# Building an Interface on the Arabinose Operon Regulatory Protein

## The surface to be covered

The target was the arabinose operon regulatory protein from Parabacteroides, or perhaps one domain of it. Proteins of this family typically grip DNA through small helical domains. The surface considered here is mostly helical: a greasy patch rich in phenylalanine, bordered by acidic side chains, with a few lysines nearby. Such a surface offers a binder two opportunities, burying hydrophobic side chains in the patch and pairing positive charges with the acids around it.

Target sequence: MRENIENNLTLNIMAKHFNISVSHFCALFQKETKVSPMKYFITLKIEKACQYLELSHMKIADIFPKLGFKDGAYFNRMFSKVMGISPSKFREREQHS

On the target, F18, F25, L28 and F29 form the heart of the patch, with Y40, T43 and L44 further along. E32, E47, E54 and E94 supply negative charge, and K39 supplies positive charge.

The binder was a minibinder of 94 residues. Its helix 1 and helix 4 are the parts that matter below. The starting design had no reliably predicted placement on the target.

Starting design: MSKEKRKELIKKILEKIGELYRALEEDSPEAEKIAEELKELFEKYEGRVNELKGELERVIEKIKNGKNQDHRTKFGIRFEVLDLIFKVDYYKLN

Here is the predicted structure of the unmutated complex.
Amino acid sequence: MRENIENNLTLNIMAKHFNISVSHFCALFQKETKVSPMKYFITLKIEKACQYLELSHMKIADIFPKLGFKDGAYFNRMFSKVMGISPSKFREREQHS
Amino acid sequence: MSKEKRKELIKKILEKIGELYRALEEDSPEAEKIAEELKELFEKYEGRVNELKGELERVIEKIKNGKNQDHRTKFGIRFEVLDLIFKVDYYKLN
């Protein structure tokens, strides 16, 4: 429930900012970009994860649930797919640069 | 500009922004050309959408200056392009 609420809140914030429904937001996104809204939202969550990894000492185990991922292995796969490296490697690189 | 011509131009603008988004996601060499075509469409528009011209020009500069094209930089540019879709759609509904 909490994870779904955070996802809905993100969608609702964007839809409210542009004064349209969530379904209209998703339809417009899909229509104009030809890209799944879910792919975009996953990428957005990964960008937020990078901020937590750079700016805090939060455990990765605490980061992914906060972003609405229920499965750490799935989070790691999606993070690696989007960023090209694992979350732990990303944090190591940013803290040693 | 007539209401009908304005509606038609907005449709073209939205379609071109979507085309730019895909080109950036695919790392297409056409992205810069598409962005310039979008700028030309914005210059034709008479109305509130034209207020977004400055934001578009900043996005175009980022596309042209893509010296550091890591995934985070590429995502940031795509987010700004996406933001334009929703701002244009919002202003046309006024």

Structures and outcomes alike were computed, each substitution being judged by how a predicted model of the complex responded, and nothing was measured. Whether any of these designs really binds is unknown. Each was compared with the running best, which at first was the starting design.

## Helix 4 and helix 1

The first design was R72G + K87F, both on helix 4 of the binder. With no dependable placement, neither old side chain could be assigned a partner on the target. Assuming the binder acquired R72G + K87F, the complex was predicted to be less stable, so the starting design remained the running best. The new residues had no dependable contacts either, and the models do not explain the result. Glycine does remove a whole side chain and tends to loosen a helix, but the pair was not separated.

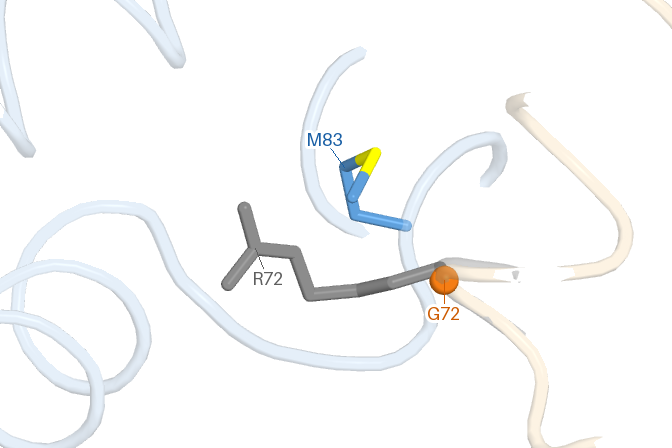
Close-up of R72G, the old binder laid onto the new pose, with the old side chain in gray, the new one in orange and the target's M83 in blue. Each close-up shows one of several predicted models, with close polar atoms joined by dashes; the text goes by what most predictions agree on, which may be fewer bonds.

The next design, G18E, placed a charged side chain on helix 1 where there had been none. G18 had no assigned contact. It seemed that the G18E variant would bind the target less strongly than the running best, and it was set aside. Glutamate usually suits a helix better than glycine does, so general helix preference does not account for this prediction, and E18 had no reliable contact that might.

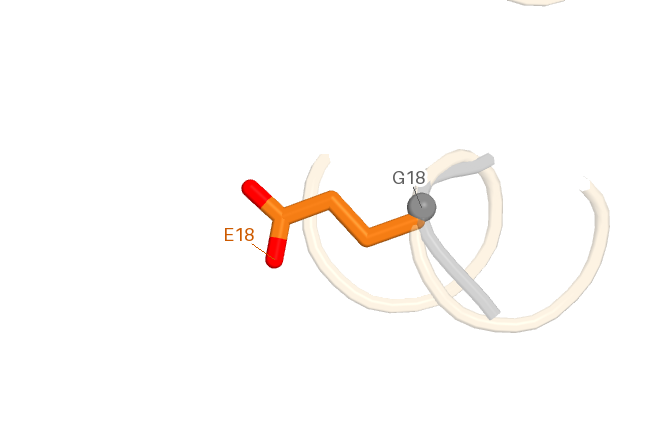
Close-up of G18E, the old binder laid onto the new pose, with no target residue close enough to be drawn.

## From the loop into helix 4

H71M lay near the beginning of helix 4. The old histidine, polar and sometimes charged, had no dependable contact. With H71M in place, the binder was predicted to bind the target more readily, and the substitution was carried forward. M71 now rested against the target's M83. A flexible, greasy side chain probably suits a methionine neighbor better than histidine does.

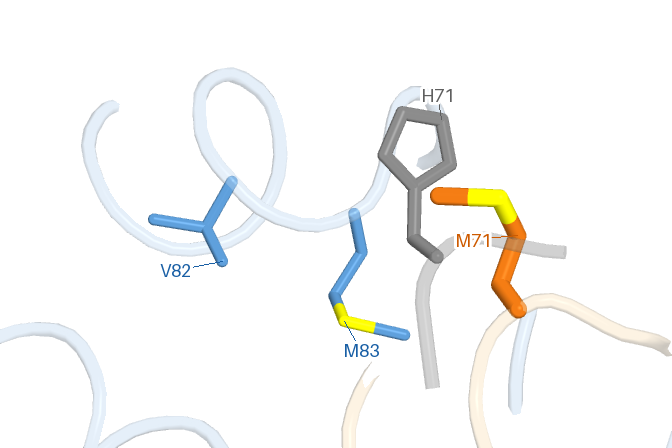
Close-up of H71M, with the target's V82 and M83 drawn.

E25N + D70H changed helix 1 and the loop before helix 4. E25 had formed a salt bridge with the target's K39, while D70 had sat near the target's E94, a charge like its own. Assuming the binder acquired E25N + D70H, the complex was predicted to be far less stable, and the running best stood. Neither new residue kept a dependable placement. Asparagine cannot form a salt bridge, but with two substitutions made together, the cause stays open.

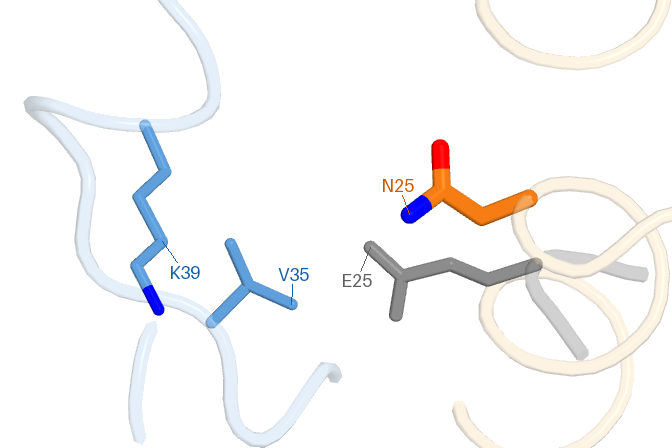
Close-up of E25N, with the target's V35 and K39 drawn.

L82Y fell in the middle of helix 4, where L82 had lain against the target's F29 and Y40. It seemed that the L82Y variant would bind the target far less strongly than the running best, so the leucine stayed. The predicted placement became unreliable. Tyrosine is larger than leucine and carries a polar hydroxyl, and probably did not fit the space leucine had filled.

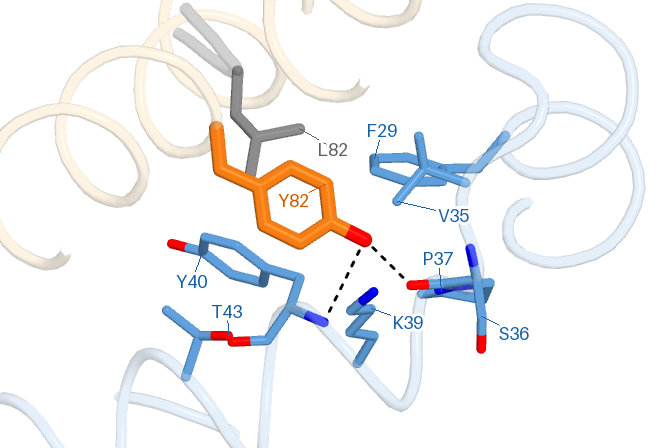
Close-up of L82Y, with target residues including F29, V35, K39, Y40 and T43 drawn.

## The far end of helix 4

D89F replaced an acid with an aromatic ring. D89 had hydrogen-bonded to the target's H24 and touched its L28. With D89F in place, the binder was predicted to bind far more readily, and F89 joined the running best. The binder shifted on the target, and F89 settled among the target's F25, L28, F29 and E32. The likely reason is simple: a greasy ring suits a phenylalanine-rich patch better than a charged carboxylate does.

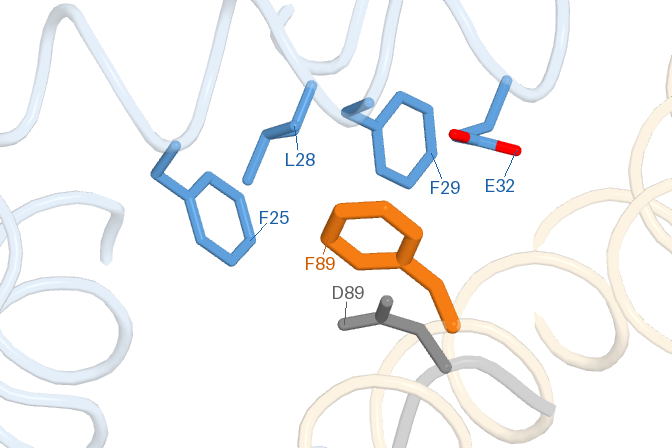
Close-up of D89F, the old binder laid onto the new pose, with the target's F25, L28, F29 and E32 drawn.

F79W + L93D came next. F79 had lain against the target's T43, L44 and E47, and L93, in the loop after helix 4, against its F18 and F25. Assuming the binder acquired F79W + L93D, the complex was predicted to be more stable, and both substitutions were carried forward. W79 kept its predecessor's partners and also reached the target's Y40, while D93 only grazed F18. Binder residue F89 now met F18 as well. Tryptophan's larger aromatic surface may have helped, but the pair leaves the credit undivided.

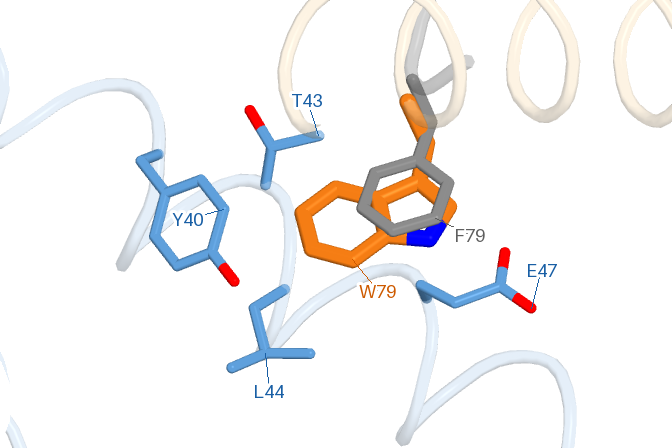
Close-up of F79W, with the target's Y40, T43, L44 and E47 drawn.

I85V trimmed a side chain that had nestled against the target's F29 and T33. It seemed that the I85V variant would bind the target about as strongly as the running best, which was left unchanged. V85 touched the same two residues. Valine is only slightly smaller than isoleucine and just as greasy, which probably explains the tie.

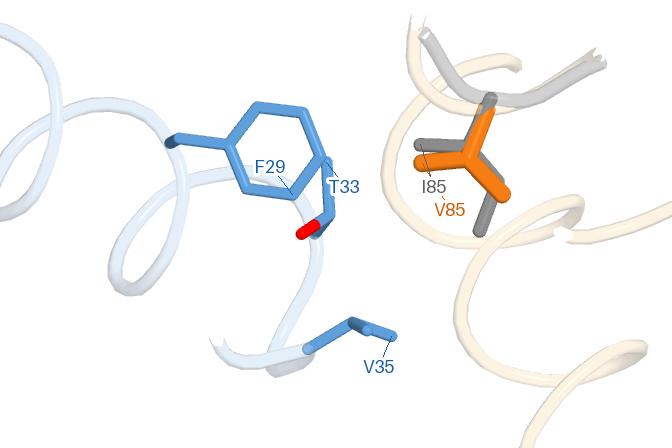
Close-up of I85V, with the target's F29, T33 and V35 drawn.

## Across the two helices

R72Y + F86V altered two helix 4 residues with clear roles in the running best. R72 had formed salt bridges with the target's E47 and E54 and lain against its C50 and F90. F86 had rested against the target's F29, P37 and Y40. With R72Y + F86V in place, the binder was predicted to bind far less readily, and both old residues were kept. The dependable placement was lost. Tyrosine lacks arginine's positive charge and valine is much smaller than phenylalanine, so either change could have hurt.

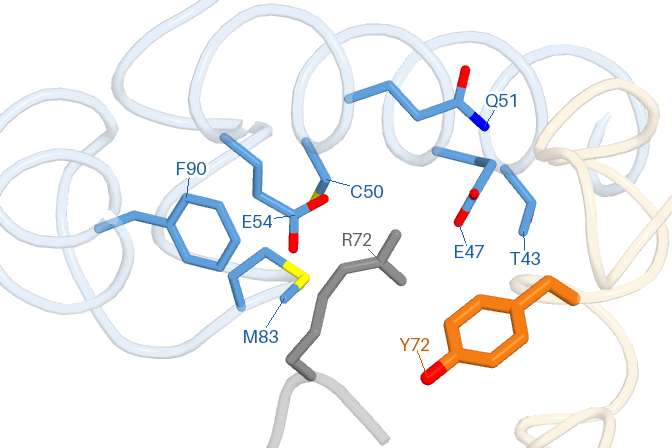
Close-up of R72Y, the variant laid onto the earlier design's pose, with target residues including E47, C50, E54 and F90 drawn.

Y21N + M71V touched both helices. Y21 had lain against the target's V35 and K39, and M71 against its M83. Assuming the binder acquired Y21N + M71V, the complex was predicted to be about as stable as before, and the running best did not change. N21 made only slight contact with V35 and K39, while V71 still met M83. Elsewhere, binder residue L82 gained V35. The small loss at position 21 may have been offset, though the pair does not prove it.

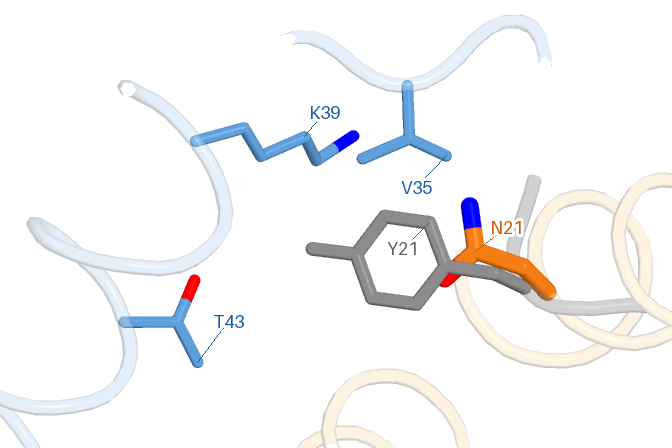
Close-up of Y21N, with the target's V35, K39 and T43 drawn.

F89K returned to the aromatic patch, where F89 had been surrounded by the target's F18, F25, L28, F29 and E32. It seemed that the F89K variant would bind the target far less strongly than the running best, so phenylalanine stayed. The binder shifted, and K89 touched L28 and formed a salt bridge with E32, but also sat near the like charge of the target's K31. One favorable charge pair probably could not replace the lost greasy packing.

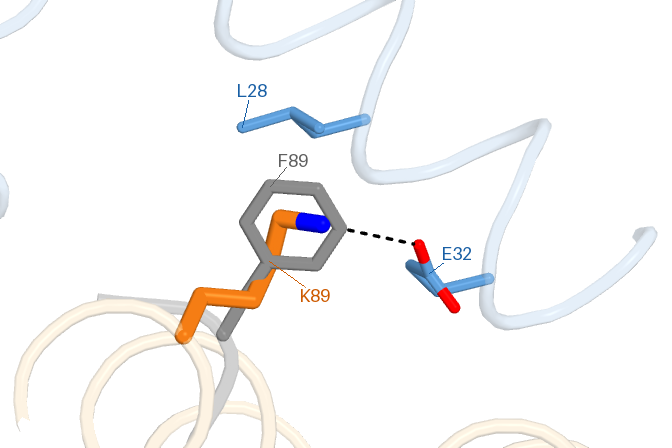
Close-up of F89K, the old binder laid onto the new pose, with the target's L28 and E32 drawn.

R22E reversed a charge on helix 1. The side chain of R22 had hydrogen-bonded to the backbone of the target's T33 and rested against its K34. With R22E in place, the binder was predicted to bind the target as before, and the substitution was not carried forward. E22 merely brushed K34, and the hydrogen bond was gone. The old contacts of R22 therefore seem to have added little.

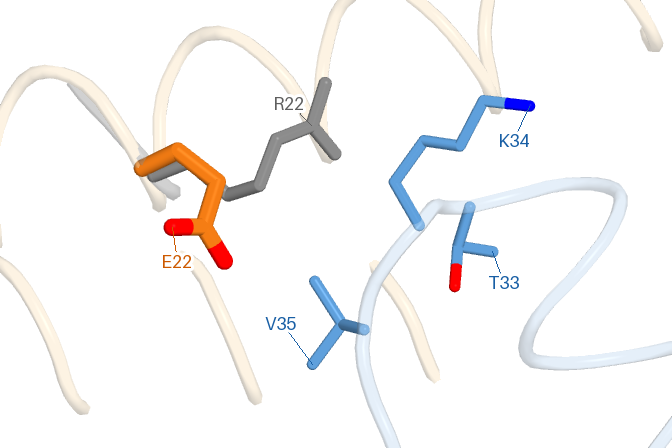
Close-up of R22E, with the target's T33, K34 and V35 drawn.

## The edges of the patch

F75V shortened a helix 4 side chain that had spread across the target's T43, I46, E47, V82 and M83. Assuming the binder acquired F75V, the complex was predicted to be about as stable as before, and the running best was retained. V75 kept only V82. Yet the side chain of binder residue W79 gained a hydrogen bond to the backbone of the target's Y40, and binder residue F86 gained L11 and F25. These gains may have balanced the loss.

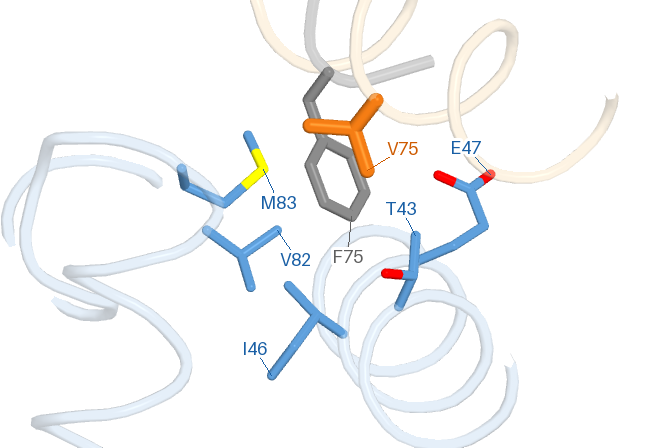
Close-up of F75V, with the target's T43, I46, E47, V82 and M83 drawn.

K92R exchanged one positive side chain for another. K92 had touched the target's F18 and formed a salt bridge with its E32. It seemed that the K92R variant would bind the target about as strongly as the running best, which kept its lysine. R92 made the same two contacts. The conserved positive charge is the probable reason.

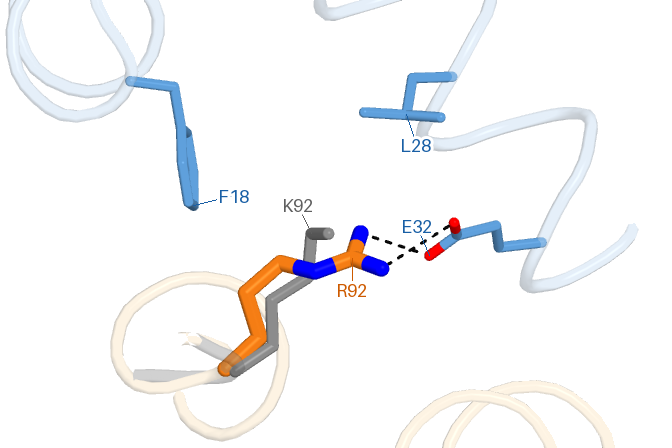
Close-up of K92R, with the target's F18, L28 and E32 drawn.

R72N + R78K revisited the arginine that paired with the target's E47 and E54 and lay against C50 and F90. R78 had made only a glancing contact with the target's V82. With R72N + R78K in place, the binder was predicted to bind far less readily, and the running best stood. N72 hydrogen-bonded to the target's E94, and the side chain of K78 to the backbone of V82. Asparagine cannot replace arginine's charge, which makes position 72 the likelier source of the loss, though the pair does not isolate it.

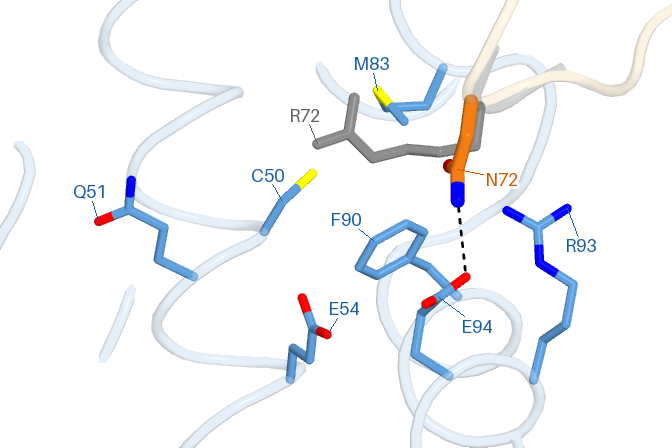
Close-up of R72N, with target residues including C50, E54, F90 and E94 drawn.

## The H17 end and the helix 1 flank

Y90F removed a single hydroxyl. Y90 had touched the target's M14 and H17, and its backbone had hydrogen-bonded to H17. Assuming the binder acquired Y90F, the complex was predicted to be about as stable as before, and tyrosine was kept. F90 still met M14 and H17, though the hydrogen bond no longer appeared. The aromatic ring, common to both residues, probably matters more here than the hydroxyl.

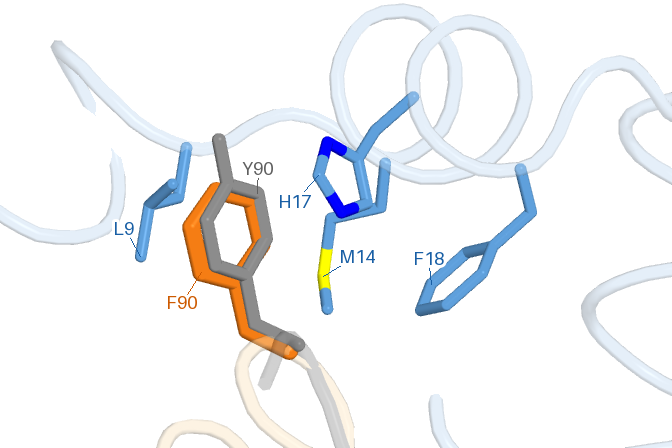
Close-up of Y90F, with the target's L9, M14, H17 and F18 drawn.

L14Q + I85F joined a helix 1 change to one on helix 4. L14 had touched the target's T33, and I85 its F29 and T33. It seemed that the L14Q + I85F variant would bind the target far less strongly than the running best, and neither substitution was kept. The binder shifted. Q14 met E32, while F85 touched L28, F29, E32 and T33. Since F85 reached more of the patch than I85 had, lost contact there is not the explanation. Its extra bulk may have forced the shift, but the polar Q14 could also have contributed.

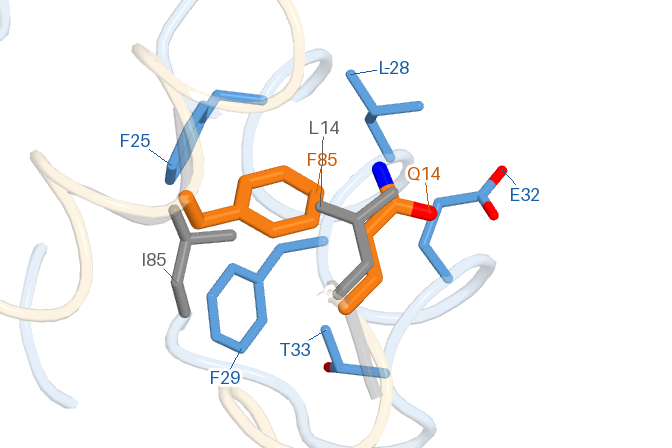
Close-up of I85F + L14Q, the old binder laid onto the new pose, with the target's F25, L28, F29, E32 and T33 drawn.

Y21R + E25Q changed the helix 1 flank facing the target's K39. Y21 had rested against V35 and K39, and E25 had formed a salt bridge with K39. With Y21R + E25Q in place, the binder was predicted to bind the target more readily, and both substitutions were carried forward. The local contacts do not explain why: R21 sat near the like charge of K39, and Q25 had no steady partner. Elsewhere, binder residues L82 and F89 gained V35 and T33.

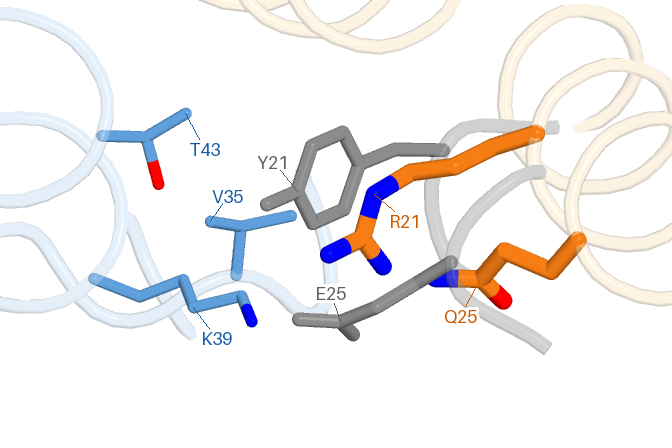
Close-up of Y21R, with the target's V35, K39 and T43 drawn.

This last design was the overall best, combining H71M, D89F, F79W + L93D and Y21R + E25Q. It was predicted to bind far more strongly than the starting design, with a confidently predicted interface.

Final design: MSKEKRKELIKKILEKIGELRRALQEDSPEAEKIAEELKELFEKYEGRVNELKGELERVIEKIKNGKNQDMRTKFGIRWEVLDLIFKVFYYKDN

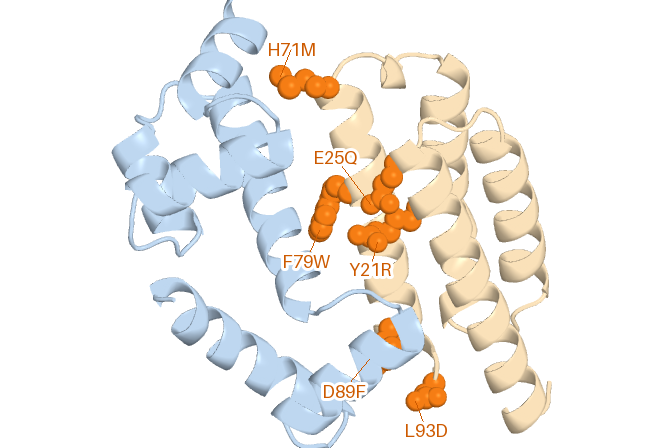
The whole final complex, with the target in pale blue, the binder in pale orange and the side chains that differ from the start as orange spheres.

## What this target wants from a binder

The predictions favor a binder that lays helix 4 along the greasy patch. Position 89 is the clearest case: it wants phenylalanine, set among the target's F18, F25, L28 and F29, and both the acid and the lysine tried there fared far worse. Position 82 wants leucine, and tyrosine should be avoided.

Position 72 appears to want arginine, facing the target's E47 and E54. Every replacement tried there did worse, though always alongside another change. Tryptophan at 79 and phenylalanine at 86 also look favorable, with the same reservation. At 71, methionine improved on histidine, and valine may serve as well.

Other positions are more forgiving. Isoleucine and valine performed alike at 85, phenylalanine and valine at 75, tyrosine and phenylalanine at 90, and lysine and arginine at 92, where a positive charge meets the target's E32. Phenylalanine at 85 is a risk, although it was tried only with L14Q.

Helix 1 is harder to read. Position 22 tolerated a reversed charge, and G18 is best left alone for reasons the models do not show. Near the target's K39, Y21R + E25Q helped as a pair, while E25N failed alongside D70H, so no simple charge rule follows. The broader lesson is to fill the patch with well-fitted greasy side chains, keep positive charge beside the target's acids, and avoid placing charge in the patch itself.